Mutations in a minibinder against a TPM domain-containing protein

The target was a TPM domain-containing protein from Comamonadaceae: MFKTLRRILKHRWLDESDTHRAVPPAMVKRLMQRVAASEKRHSGEIRICVEAGLPMSYLWRGATARERAVTLFGKLRVWDTEHNNGVLVYLLLAEHAIELVADRGLNQHVPPAEWRAMTRRMGQAFSERRFEDGLTQALEELSAVLVRHFPLAEGEQHHNELPDRPVLG

The starting minibinder was: EEMSDEEIEELIEEVAEDFIYVLNNPKSKEEWKKRFQRLIRELRDFVDELRDENPEDEEFIEAIEALVDVLEDRYERLSRALS

The two are predicted to dock like this:
Amino acid sequence: MFKTLRRILKHRWLDESDTHRAVPPAMVKRLMQRVAASEKRHSGEIRICVEAGLPMSYLWRGATARERAVTLFGKLRVWDTEHNNGVLVYLLLAEHAIELVADRGLNQHVPPAEWRAMTRRMGQAFSERRFEDGLTQALEELSAVLVRHFPLAEGEQHHNELPDRPVLG
Amino acid sequence: EEMSDEEIEELIEEVAEDFIYVLNNPKSKEEWKKRFQRLIRELRDFVDELRDENPEDEEFIEAIEALVDVLEDRYERLSRALS
């Protein structure tokens, strides 16, 4: 009970103002440019979602940031790619949590330990409130993985399958 | 057996300390008041939902109601101090 009430207060005190402070409009533009540049080199898709806190229903049932990220992967249609190579970067401000949710095409090539190592590196920047550094690091590492396993040939084009704009909530 | 007002106040104070990062984010007293009002409203809406869907969770419902009472009292004190 006490932990649940504490978690509810922590998450519901925050709102969209906090996500916009963490990821201001100029930063959104720079992140979109990085995603677009990355997508010229690989056929995958990278989506970014930043939330201030979990919905009340998640908090009530003791749900995790991971569970929320998996739900958002579905809602944002990150699964809707030709080669099952979409990945969601999810940041939860209230818990200083980062989750990477990758589709099965990526998971065939990237072992769980590598995903965890990426998440730890990103989490260091986030815990220090260096949001752009952390997200930039995430994009660079995910791009490298996607280029390695899903490269585009020189001059080859791939239609952007998902929006590049970060979702802020 | 139920949480007392003093125990709920202690919970709120512990949460406020954990919220040092959050409490430093509001840029004005108006923003702080607005967040407080929204939180109270959300908790009340949640209590109503629980009473409709999970009335058997009475201990938890009562804890949230007590929390709302303490938050409202604190909000009223802060509103007077900020006037």

All structures and binding effects here are model predictions, and experiments might show something different.

1. The first variant combined p.Leu23Val, at a helix 1 position with no steady target contact, and p.Asp57Glu, at a loop residue lying against target Trp60. Versus the starting design, it was predicted to be the stronger binder, and both mutations were kept. Val23 now reached target Trp13, while Glu57 stayed on Trp60. Extra burial of Trp13 may have helped, although binder Leu11 and Val15 lost some packing.

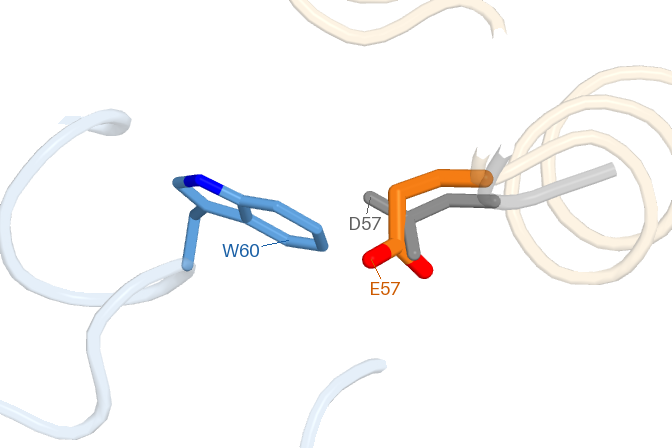
Close-up of p.Asp57Glu and target Trp60, with the old side chain gray, the new one orange and target residues blue. The close-ups each come from a single predicted structure, whose polar contacts are dashed; only those that persist from model to model count as bonds in the text.

2. Next, p.Lys27Arg changed a loop residue that grazed target Arg21, and p.Ile64Phe a helix 3 residue that grazed target Leu5. Predicted affinity was far lower than that of the best design so far. Phe64 settled against target Leu5 and Ile8, but Arg27 put its positive charge close to target Arg21. Either that repulsion or the bulk of the new ring could have been responsible.

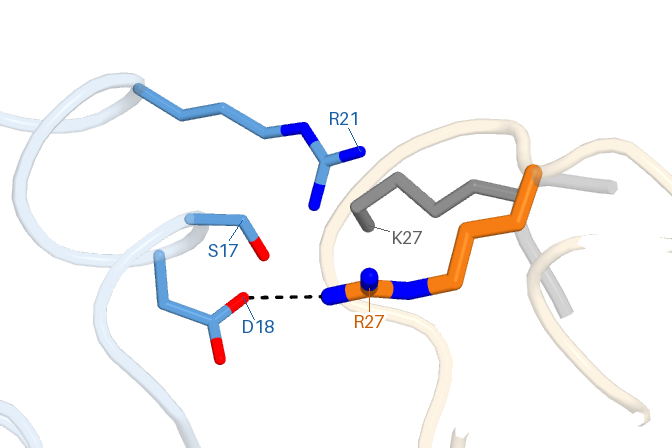
The p.Lys27Arg site with target Ser17, Asp18 and Arg21.

3. The mutations p.Leu50Gln and p.Leu67Gln replaced leucines in helices 2 and 3 that rested on target Trp60 and Leu9, respectively. With both in the sequence, computed affinity fell steeply. The binder shifted, with Gln50 still on Trp60 but Gln67 only brushing target Met1 and Leu5. Polar amides were probably poor substitutes on this hydrophobic surface.

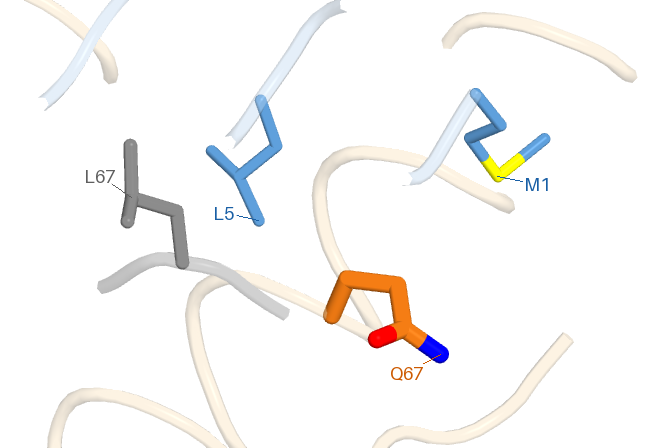
The p.Leu67Gln site with target Met1 and Leu5, the old binder superimposed on the new pose.

4. In helix 1, p.Val15Met lengthened a side chain touching target Phe2 and Arg6; in helix 3, p.Glu59Arg reversed a charge lying against target Met1. This variant was predicted to bind more strongly than the best design so far, and both mutations were carried forward. Met15 spanned target Phe2, Leu5, Arg6 and Leu9, binder Ile8 joined in on Phe2, and Arg59 hardly reached Met1. The flexible methionine plausibly filled space along the target helix, though this pair alone could not assign the credit.

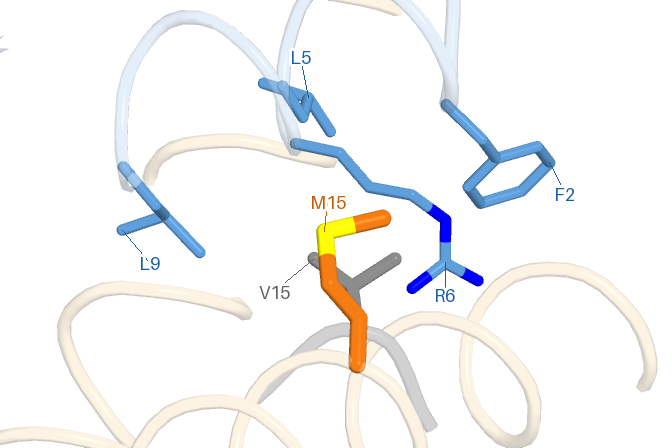
The p.Val15Met site with target Phe2, Leu5, Arg6 and Leu9.

5. Here p.Leu11Glu altered a helix 1 contact with target Phe2, and p.Pro26Ile a loop residue without a steady partner. Modelled affinity was about the same, and neither was retained. Glu11 still lay against Phe2, Ile26 met target Trp13, and binder Asp18 formed a salt bridge with target Arg6. These gains may have offset the cost of a carboxylate beside a nonpolar ring.

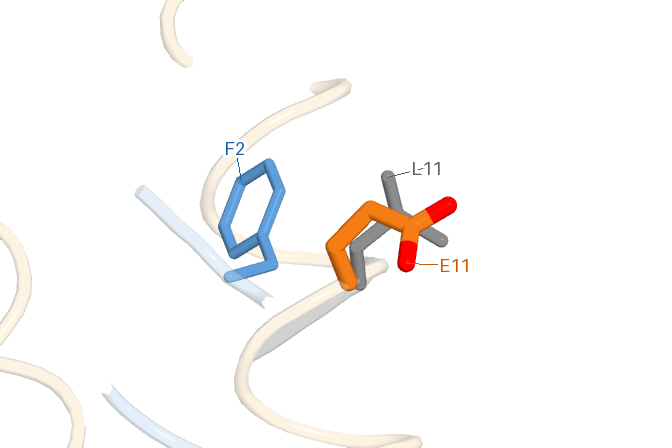
The p.Leu11Glu site with target Phe2.

6. The mutation p.Leu39Met changed a helix 2 residue on target Leu9 and Arg12, alongside p.Phe60His in helix 3, where the ring touched target Met1, Thr4, Leu5 and Trp60. Once both were present, expected affinity was far lower. Met39 added target Trp13, but His60 kept only Met1 and Trp60, and binder Glu57 left Trp60. The smaller, more polar ring probably covered this patch less well.

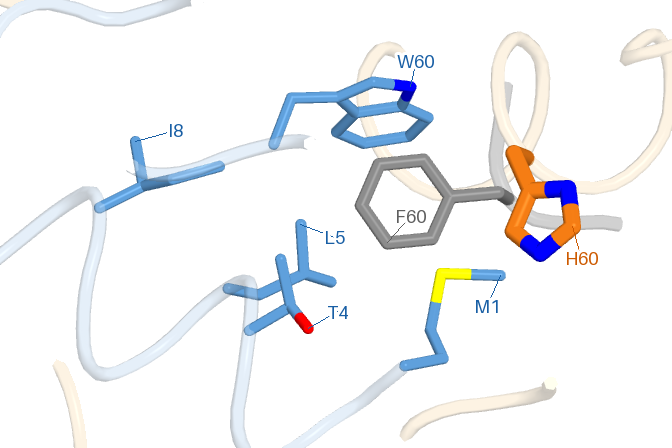
The p.Phe60His site with target Met1, Thr4, Leu5, Ile8 and Trp60.

7. The same phenylalanine was replaced by p.Phe60Leu, while p.Leu67Gly removed the side chain resting on target Leu9. Against the best design so far, this was predicted to be a much weaker binder. Leu60 touched only target Trp60, Gly67 made no lasting contact, and binder Met15 lost target Phe2 and Arg6. Lost nonpolar packing was a likely cause, and glycine may also have loosened helix 3.

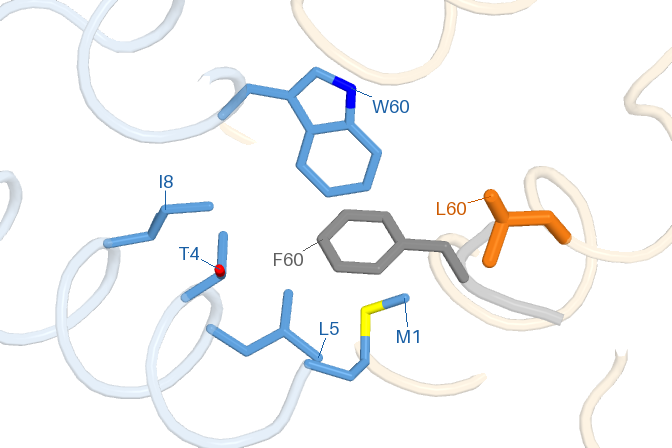
The p.Phe60Leu site with target Met1, Thr4, Leu5, Ile8 and Trp60.

8. The next pair was p.Met3Tyr, in the N-terminal loop against target Phe2, and p.Phe19Leu, in helix 1 against target Leu9 and Trp13. Computed affinity was far below that of the best design so far. Tyr3 contacted target Met1 and Phe2 and hydrogen-bonded to the Phe2 backbone, whereas Leu19 had no steady partner. The new terminal contacts apparently could not make up for lost packing, notably at position 19.

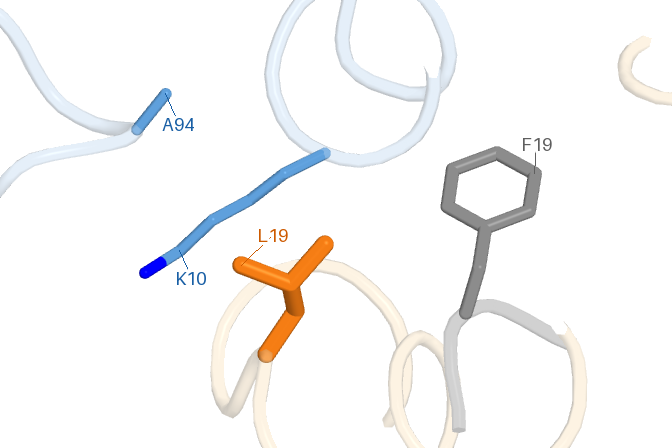
The p.Phe19Leu site with target Lys10 and Ala94, the old binder superimposed on the new pose.

9. In helix 2, p.Glu31Gln neutralized a residue salt-bridged to target Arg21 but also near target Asp15, and p.Leu43Phe enlarged one that skimmed target Ile8, Leu9 and Met56. With these in place, predicted affinity dropped sharply. Gln31 hydrogen-bonded to target Ser17 and Arg21, and Phe43 pressed against the residues leucine had skimmed, but binder Ile8, Leu11 and Met15 all left target Phe2. The lost salt bridge, or a bulky ring disturbing helix 1, might explain the drop.

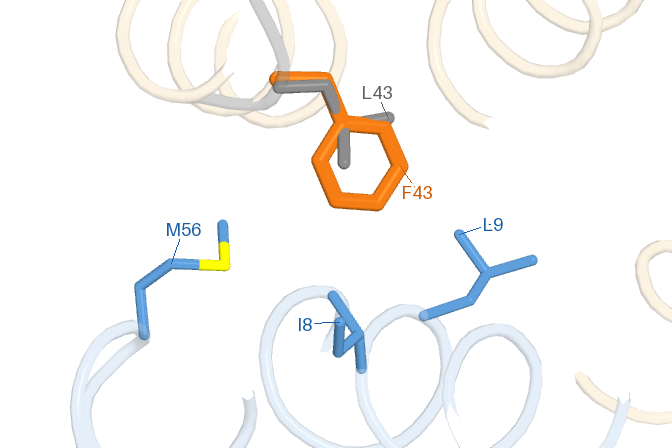
The p.Leu43Phe site with target Ile8, Leu9 and Met56.

10. The mutation p.Ile12Met changed a helix 1 residue on target Phe2, and p.Glu31Pro replaced the glutamate paired with target Arg21. The variant was modelled as a far weaker binder than the best design so far. The pose moved, neither new residue held a target contact, and binder Met15 lost target Phe2 and Leu5. Losing both the salt bridge and helix 1 packing probably mattered, and proline may have distorted helix 2.

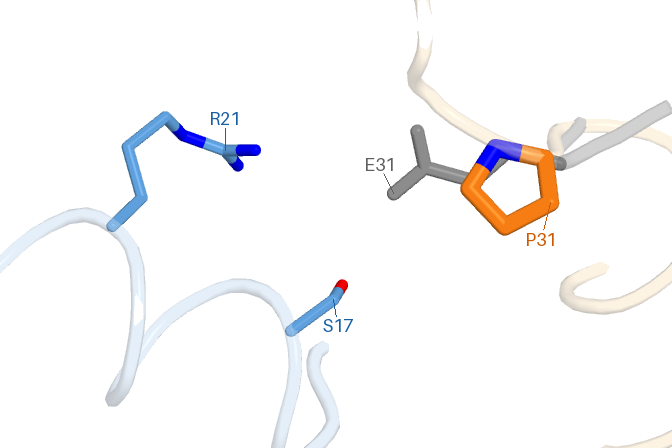
The p.Glu31Pro site with target Ser17 and Arg21.

11. In helix 3, p.Arg59Glu reverted the residue that brushed target Met1, and p.Asp73Glu changed one with no steady target contact. Expected affinity was essentially unchanged, and neither was adopted. Glu59 lay against Met1 again, and Glu73 remained unengaged. This suggested that the gain in variant 4 came mainly from Met15.

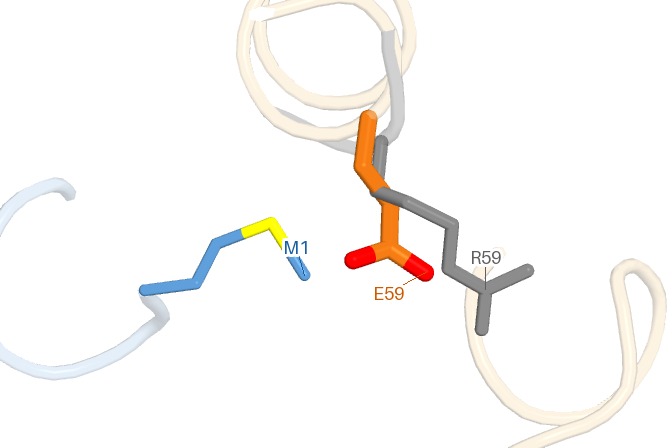
The p.Arg59Glu site with target Met1.

12. Then p.Phe46Pro removed a helix 2 ring from target Met56 and Trp60, while p.Leu67Tyr enlarged the helix 3 residue on target Leu9. With both introduced, modelled affinity was much lower. Tyr67 reached target Leu5 as well as Leu9, but Pro46 lost touch with the target, and binder Met15 left Leu9. Proline probably strained the helix besides removing packing, and tyrosine may have crowded its neighbors.

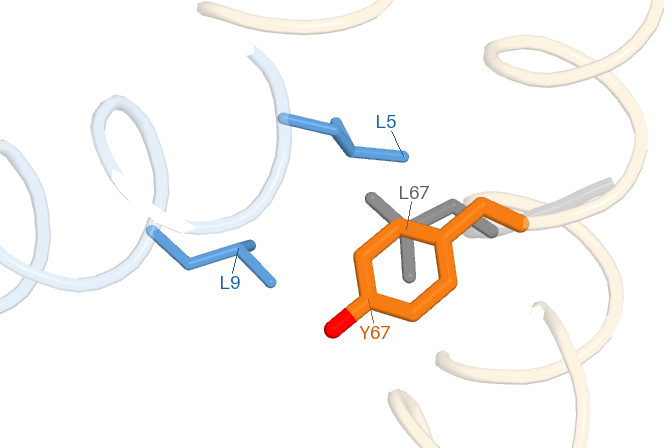
The p.Leu67Tyr site with target Leu5 and Leu9.

13. In helix 1, p.Met15Trp replaced the residue spanning target Phe2, Leu5, Arg6 and Leu9, and p.Phe19Trp the one on target Leu9 and Trp13. Relative to the best design so far, weaker binding was predicted. Trp15 lay against target Leu9 and Trp13 and hydrogen-bonded to the Leu9 backbone, while Trp19 kept only Trp13, which binder Val23 no longer touched. The indoles seemed too large to reproduce the earlier fit along the target helix.

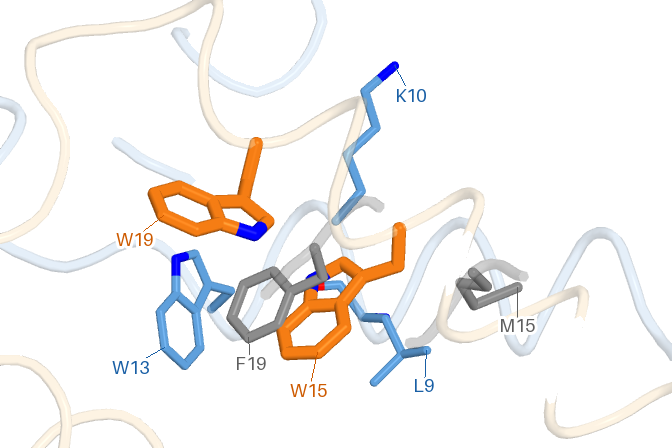
The p.Met15Trp and p.Phe19Trp sites with target Leu9, Lys10 and Trp13, the old binder superimposed on the new pose.

14. In helix 2, p.Arg38Tyr replaced an arginine that salt-bridged target Asp15 and hydrogen-bonded to the backbone of target Arg12 and Trp13; p.Leu50Phe enlarged a residue on target Trp60. Predicted affinity was far lower than that of the best design so far. The binder repositioned, with Phe50 still on Trp60, Tyr38 disengaged and helix 1 losing some packing. Tyrosine presumably could not replace the guanidinium's charge and hydrogen bonds.

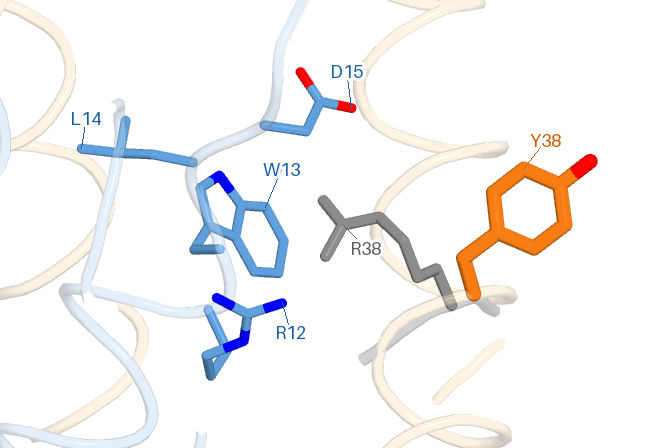
The p.Arg38Tyr site with target Arg12, Trp13, Leu14 and Asp15.

15. Also in helix 2, p.Arg35His replaced an arginine that lay on target Trp13, hydrogen-bonded to its backbone and salt-bridged target Asp15 and Asp18, near target Arg21. It came with p.Phe46Leu, at the ring on target Met56 and Trp60. Once both were in the sequence, computed affinity was much lower. His35 kept the Trp13 contacts and hydrogen-bonded to Asp15, but the salt bridges were gone, and Leu46 no longer reached Trp60. Either loss could have accounted for the result.

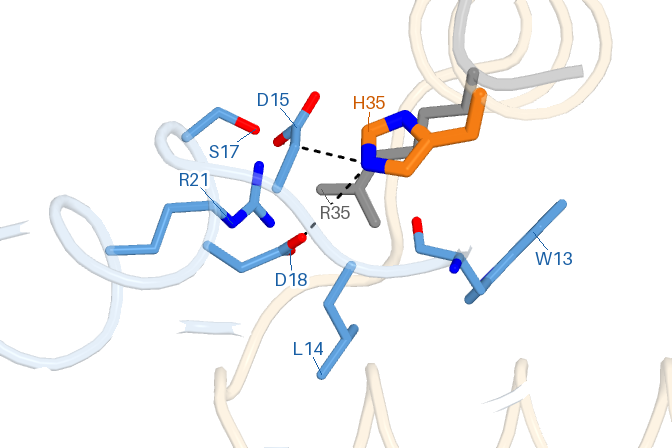
The p.Arg35His site with target Trp13, Leu14, Asp15, Ser17, Asp18 and Arg21.

The best design overall was variant 4, carrying p.Val15Met, p.Leu23Val, p.Asp57Glu and p.Glu59Arg. Its interface was modelled with confidence, and it was predicted to bind far better than the starting design: EEMSDEEIEELIEEMAEDFIYVVNNPKSKEEWKKRFQRLIRELRDFVDELRDENPEEERFIEAIEALVDVLEDRYERLSRALS

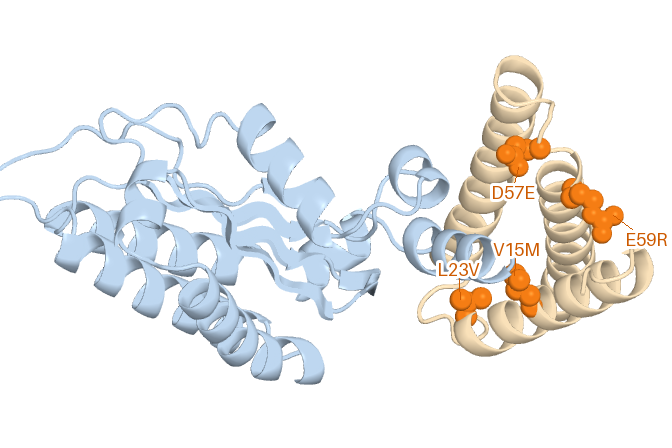
The final complex, with the target pale blue, the binder pale orange and side chains that differ from the start as orange spheres.

Because mutations came in pairs, the preferences of individual positions remained inferences. The predictions favored closely fitted nonpolar cover for target Phe2, Leu5, Leu9 and Trp13, with a flexible methionine at binder position 15, phenylalanine at 19, a compact valine at 23 and leucine at 67. Around target Trp60, they favored phenylalanines at binder positions 46 and 60, with leucine at 50. On the polar side, they favored binder Arg35 and Arg38, which engaged the target's backbone and aspartates, and binder Glu31 opposite target Arg21. Binder positions 59 and 73 appeared tolerant.

The predictions disfavored polar or smaller replacements at the main hydrophobic contacts, proline or glycine within the helices, and extra bulk that gained local contacts at the expense of helix 1 packing on target Phe2.